Designing a minibinder against the ribonuclease VapC

The target is VapC, a ribonuclease from Actinomycetes. The site is a largely helical surface where small and hydrophobic side chains lie alongside tyrosines and positively charged arginines.

Target sequence: MTEAVLLDTSAVIALPRPEELSLDAPAAISSITLAELAAGVHGAARPRDRASRLVRLQRVEARMVCLPFTPEAARMYGQLYAMVLDGGRQPRGRRMDLLIAAVAAIHRIPLVTRNGADFTDLAPLVKVIALPALPTAD

Starting binder, 65 residues: FSEEEEKKFNKLLKKFDERFGDDFEKLAKLLQEFVDVAINKKFTGEEFKKYKDEFLDKIDEIFEQ

The binder begins with two helices laid against the target, and each candidate makes mutations in the current lead, the best binder so far. All structures and binding effects here come from a model, and none is an experimental finding.

1. What happens when the starting design takes L13E, G45P and L56V? Prediction: computed binding goes down, and the mutations are dropped. In the binder's second helix, L56 rests against target R95 and M96 and makes a backbone hydrogen bond to R95; valine keeps only the R95 packing. E13 largely lets go of target Q79, while P45 settles against target G43. The lost contacts may outweigh that gain, but no single mutation can be blamed.

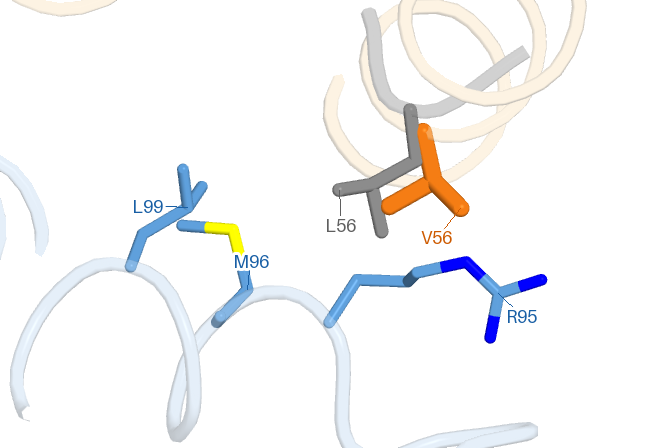
L56V beside target R95, M96 and L99, with the old side chain gray, the new one orange and target residues blue. Each close-up shows one of several predicted models, with close polar atoms joined by dashes; the text goes by what most predictions agree on, which may be fewer bonds.

2. What does F48Y, an added hydroxyl in the second helix, do? Prediction: binding is essentially unchanged in the model, so the current lead stays. Either ring lies against target A39, suggesting that the aromatic surface matters more here than the hydroxyl.

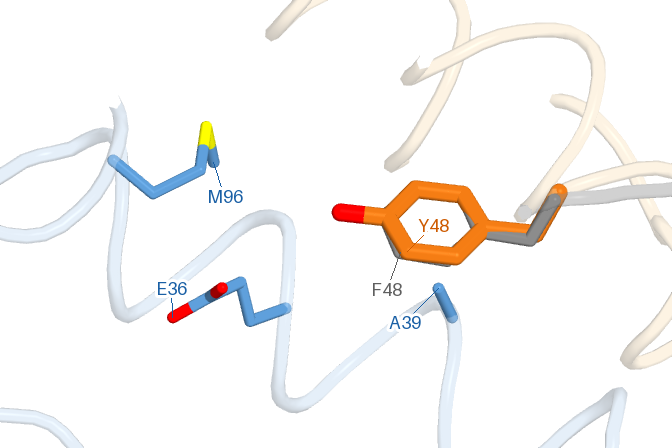
F48Y with target E36, A39 and M96.

3. How do L13Q, V35I and L56A fare together? Prediction: this candidate comes out behind and is set aside. The original residues touch target Q79, S31 and A35, and R95 and M96, respectively. The mutant cannot be placed reliably, so its contacts offer no explanation.

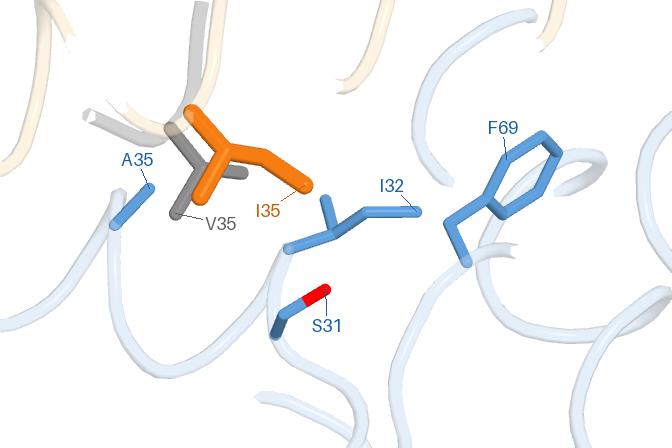
V35I with target S31, I32, A35 and F69.

4. What follows from A28N, in the first helix? Prediction: it is expected to destabilize the complex, and alanine stays. Asparagine still meets target T70 and P71, but nearby binder E25 loses P71, and more distant contacts shift. A larger, polar group may sit awkwardly where a methyl fits closely.

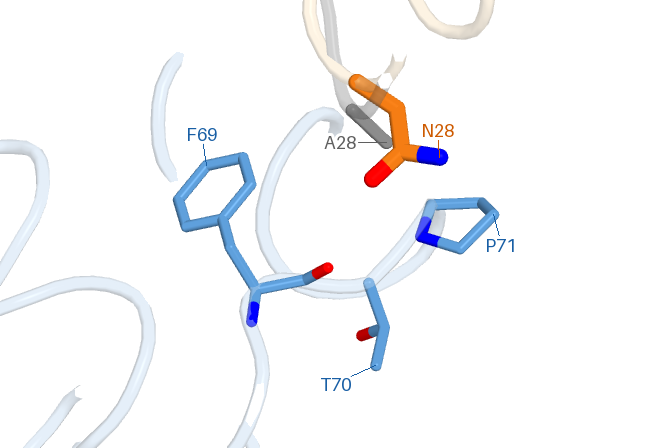
A28N with target F69, T70 and P71.

5. What should we expect of L27P, A38P and F55Y? Prediction: computed binding falls sharply, and none is kept. In the current lead, L27 lies against target F69, A74 and Y77, A38 against target A35, and F55 against target L99. No dependable complex emerges for the mutant. Proline cannot donate a backbone hydrogen bond, so two of them plausibly disrupt the first helix, though F55Y may contribute.

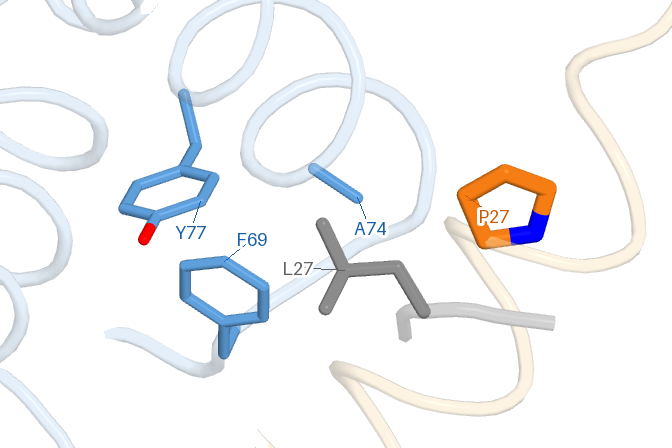
L27P with target F69, A74 and Y77.

6. And A38F, K42L and D60E? Prediction: the candidate comes out far behind and is discarded. The original side chains touch target A35, H42 and R95, respectively, the last through a salt bridge. The new arrangement is uncertain, so crowding by phenylalanine or a disturbed salt bridge are only possibilities.

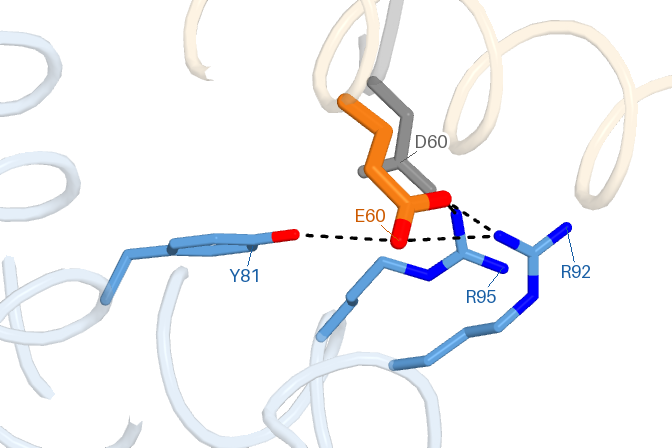
D60E with target Y81, R92 and R95.

7. Where do G21I, F24D and F63M take us? Prediction: modelled binding is improved, and this becomes the current lead. Binder F24 lies against target A74 and R75; aspartate instead touches P71 and R75 and forms a salt bridge with that arginine. M63 keeps target Y77 and adds Y81, while I21, like the glycine, only grazes target R75. Charge pairing and wider packing could both help, but neither is tested alone, and contacts near the binder's N-terminus also rearrange.

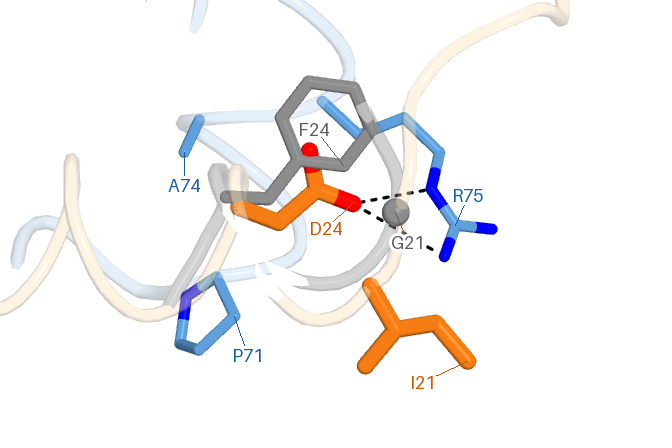
F24D and G21I with target P71, A74 and R75.

8. What does a larger ring, F55W, bring to the second helix? Prediction: computed binding is reduced, so phenylalanine remains. Both rings reach target L99, but with tryptophan, binder L27 loses target F69 and binder L56 loses its backbone hydrogen bond to target R95. The extra bulk may nudge the helices out of position.

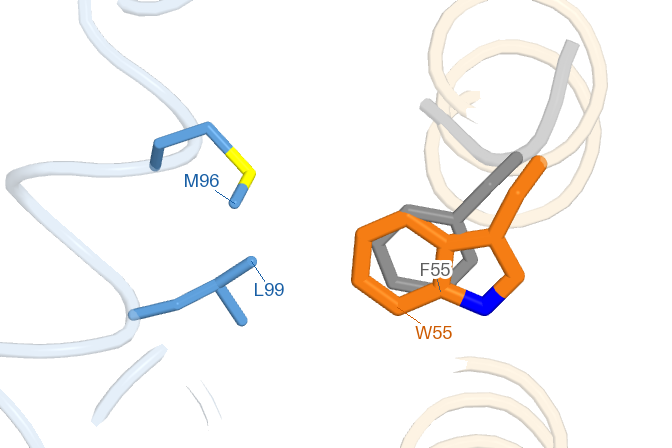
F55W with target M96 and L99.

9. How about F9Y, R19L and K42R? Prediction: the trio comes out behind and is not adopted. Y9 retains target R108 and L125, adding M76 and a hydrogen bond to the backbone of A105. Binder position 19 trades target G78 for A82, and position 42 stays on target H42. These contacts do not explain the decline; an added hydrogen bond guarantees nothing.

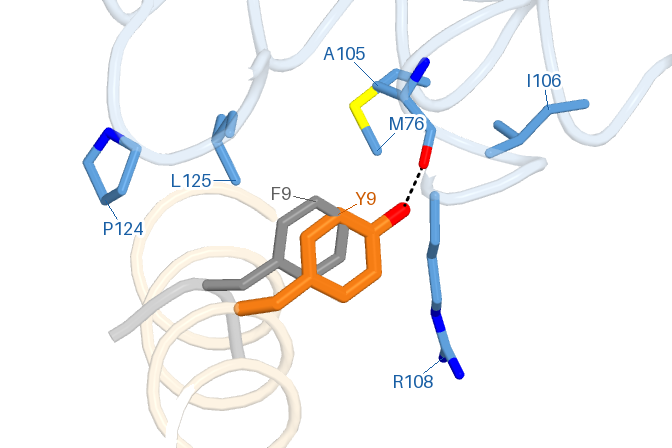
F9Y with target M76, A105, R108 and L125.

10. What if F16A removes a ring from the first helix? Prediction: computed binding goes down, leaving the current lead in place. F16 spreads across target Q79, A82, M83 and D86, whereas alanine reaches only Q79. Binder N10 also loses its hydrogen bond to target R108, and binder L13 leaves target L125. Reduced packing is a plausible cause in this setting.

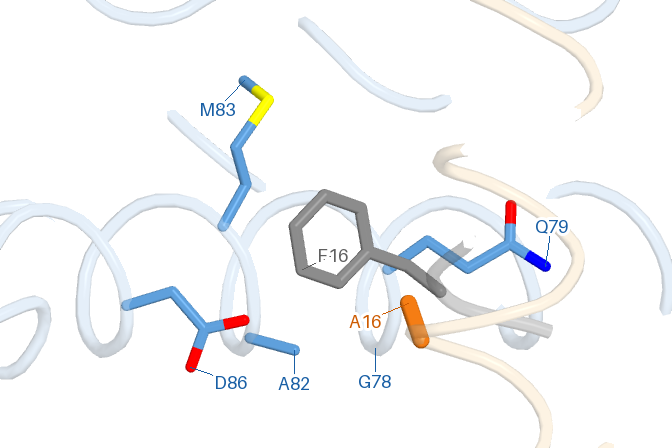
F16A with target Q79, A82, M83 and D86.

11. What happens when F16A is combined with L31V and F48Y? Prediction: the combination is expected to stabilize the complex, and all three carry forward. A16 has no lasting target contact, V31 keeps target I32 and F69 but gives up L99, and Y48 stays on target A39. Binder V35 gains target I32, and binder I39 gains target A35, though binder L27 loses target F69. Perhaps the shorter valine lets the helix settle differently, but L31V is never tried alone. Evidently, a mutation that loses by itself can belong to a winning set.

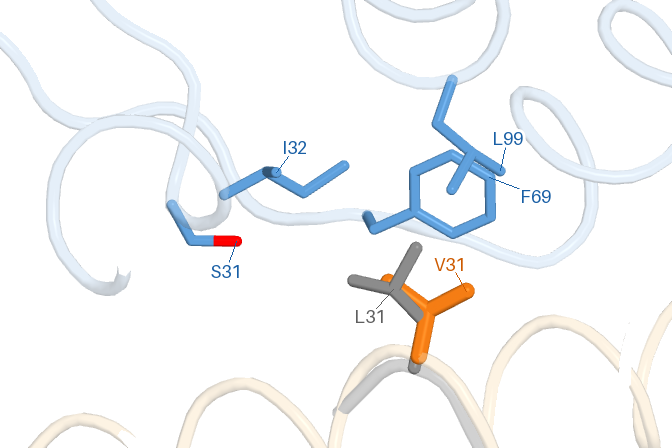
L31V with target S31, I32, F69 and L99.

12. How do A16K, A28I and I59L compare? Prediction: they come out behind, and the current lead stands. K16 stays clear of the target. I28 adds target A74 to T70 and P71, and L59 adds target R95 and L99 to Y77. Yet binder D24 loses target P71, binder I39 loses target A38, and binder D17 approaches the similarly charged target D86. Crowding or repulsion may offset the added packing.

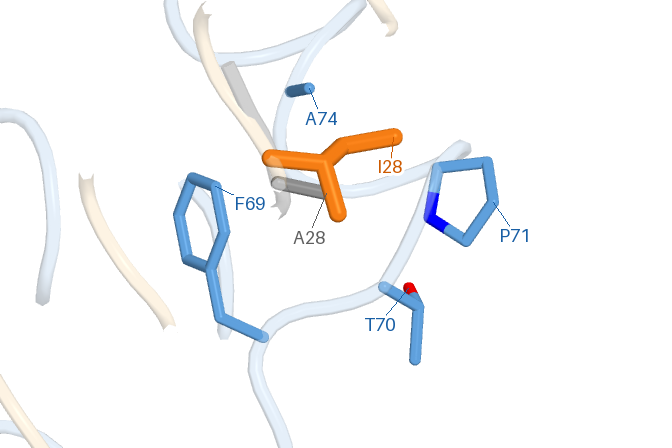
A28I with target T70, P71 and A74.

13. What is the effect of F34A, in the first helix? Prediction: modelled binding is reduced, so F34 is retained. Its ring lies against target M96, while alanine finds no steady partner, and binder I39 also slips off target A38. The methionine probably needs a hydrophobic partner with enough reach.

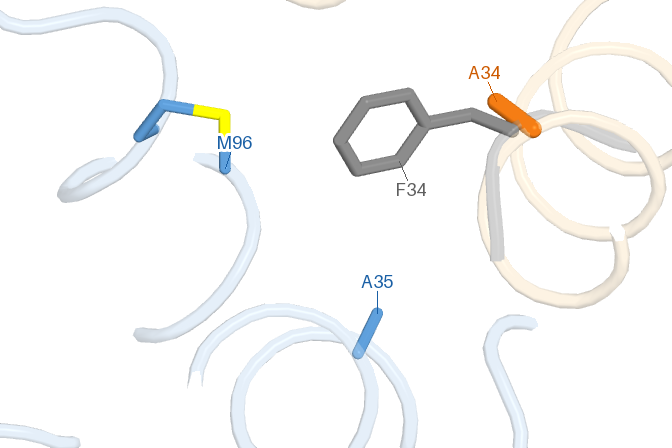
F34A with target A35 and M96.

14. What about F20M, earlier in the same helix? Prediction: computed binding goes up, making this the current lead. Phenylalanine has no consistent target contact, and methionine merely brushes target R75. So faint a contact does not account for the gain.

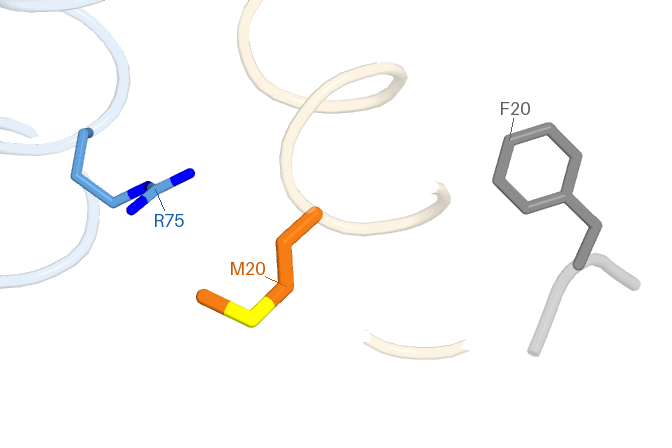
F20M near target R75, with the old binder overlaid on the new pose.

15. How does trimming a carbon with I39V play out? Prediction: computed binding holds about level, and isoleucine stays. I39 touches target L34, A35 and A38, while valine touches only A35, so the extra reach appears to count for little.

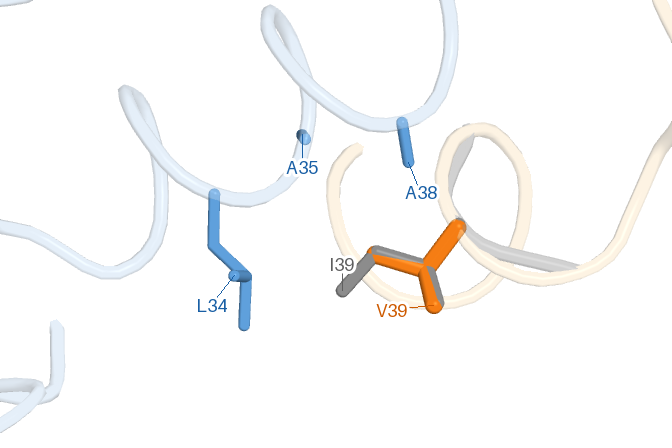
I39V with target L34, A35 and A38.

16. What comes of A28W, V35Q and F43H? Prediction: they are expected to destabilize the complex greatly, and are rejected. The binder adopts a different pose. W28 leaves target T70 and P71 for a patch including V41, H42 and R50; Q35 leaves target S31, I32 and A35 for L54; and H43 loses a faint touch on target H42 and G43. A bulky ring and a polar amide may fit poorly where alanine and valine sat.

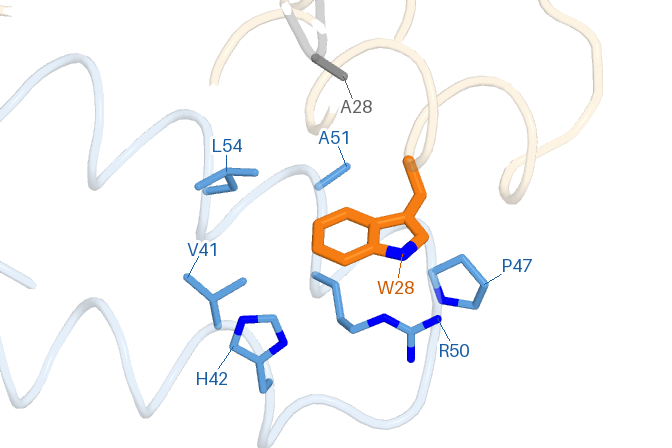
A28W with target V41, H42, R50 and L54, the old binder overlaid on the new pose.

17. What does F1M do at the binder's N-terminus? Prediction: modelled binding is about the same, and the mutation is not taken up. Neither side chain engages the target steadily, which fits that outcome.

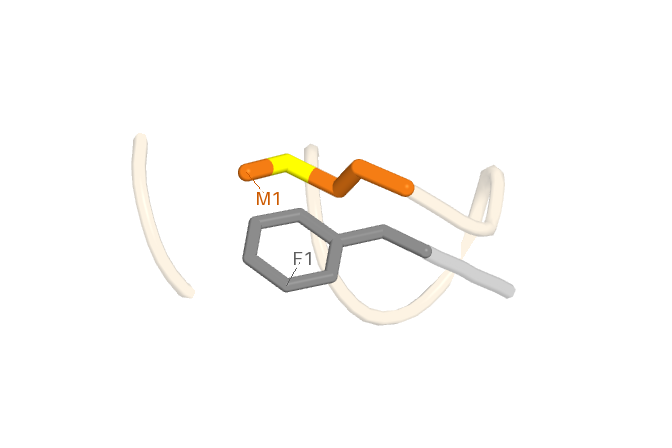
F1M, with no target residue close enough to be drawn.

The best design is candidate 14, which comes out far ahead of the start in the prediction and has a confidently modelled interface. It carries F16A, F20M, G21I, F24D, L31V, F48Y and F63M.

Final sequence: FSEEEEKKFNKLLKKADERMIDDDEKLAKLVQEFVDVAINKKFTGEEYKKYKDEFLDKIDEIMEQ

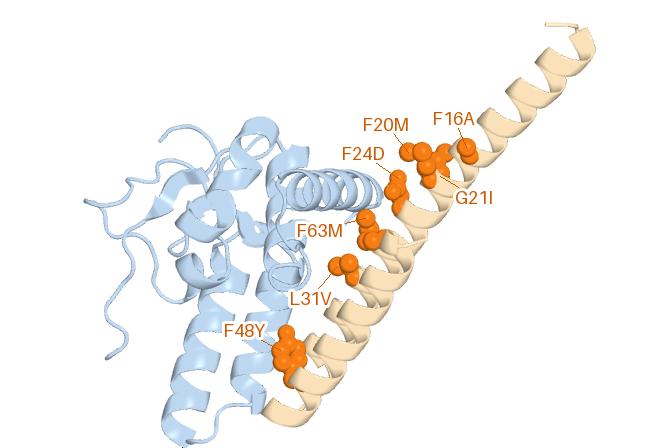
The final complex, with the target pale blue, the binder pale orange and side chains that differ from the start as orange spheres.

What, then, does VapC want from a binder? The predictions favor a first helix with a carefully sized hydrophobic face: L27 on target A74 and Y77, a small A28 on target T70 and P71, V31 and V35 around target I32, and a large F34 on target M96. Binder A38 and I39 cover target A35, with valine also tolerated at 39, and binder Q32 hydrogen-bonds to the backbone of target F69.

On the second helix, they favor phenylalanine or tyrosine at 48 against target A39, F55 on target L99, L56 on target R95 and M96, and I59 and M63 on target Y77. The binder's acidic D24 and D60 pair with target R75 and R95, although neither contribution is isolated. Methionine is preferred to phenylalanine at binder position 20, for unclear reasons.

The predictions argue against asparagine at binder position 28, alanine at 34 and tryptophan at 55. With less certainty, because the mutations come in groups, they also disfavor prolines within the first helix, bulk at 28 or 38, a larger or polar residue at 35, and a shorter side chain at 56.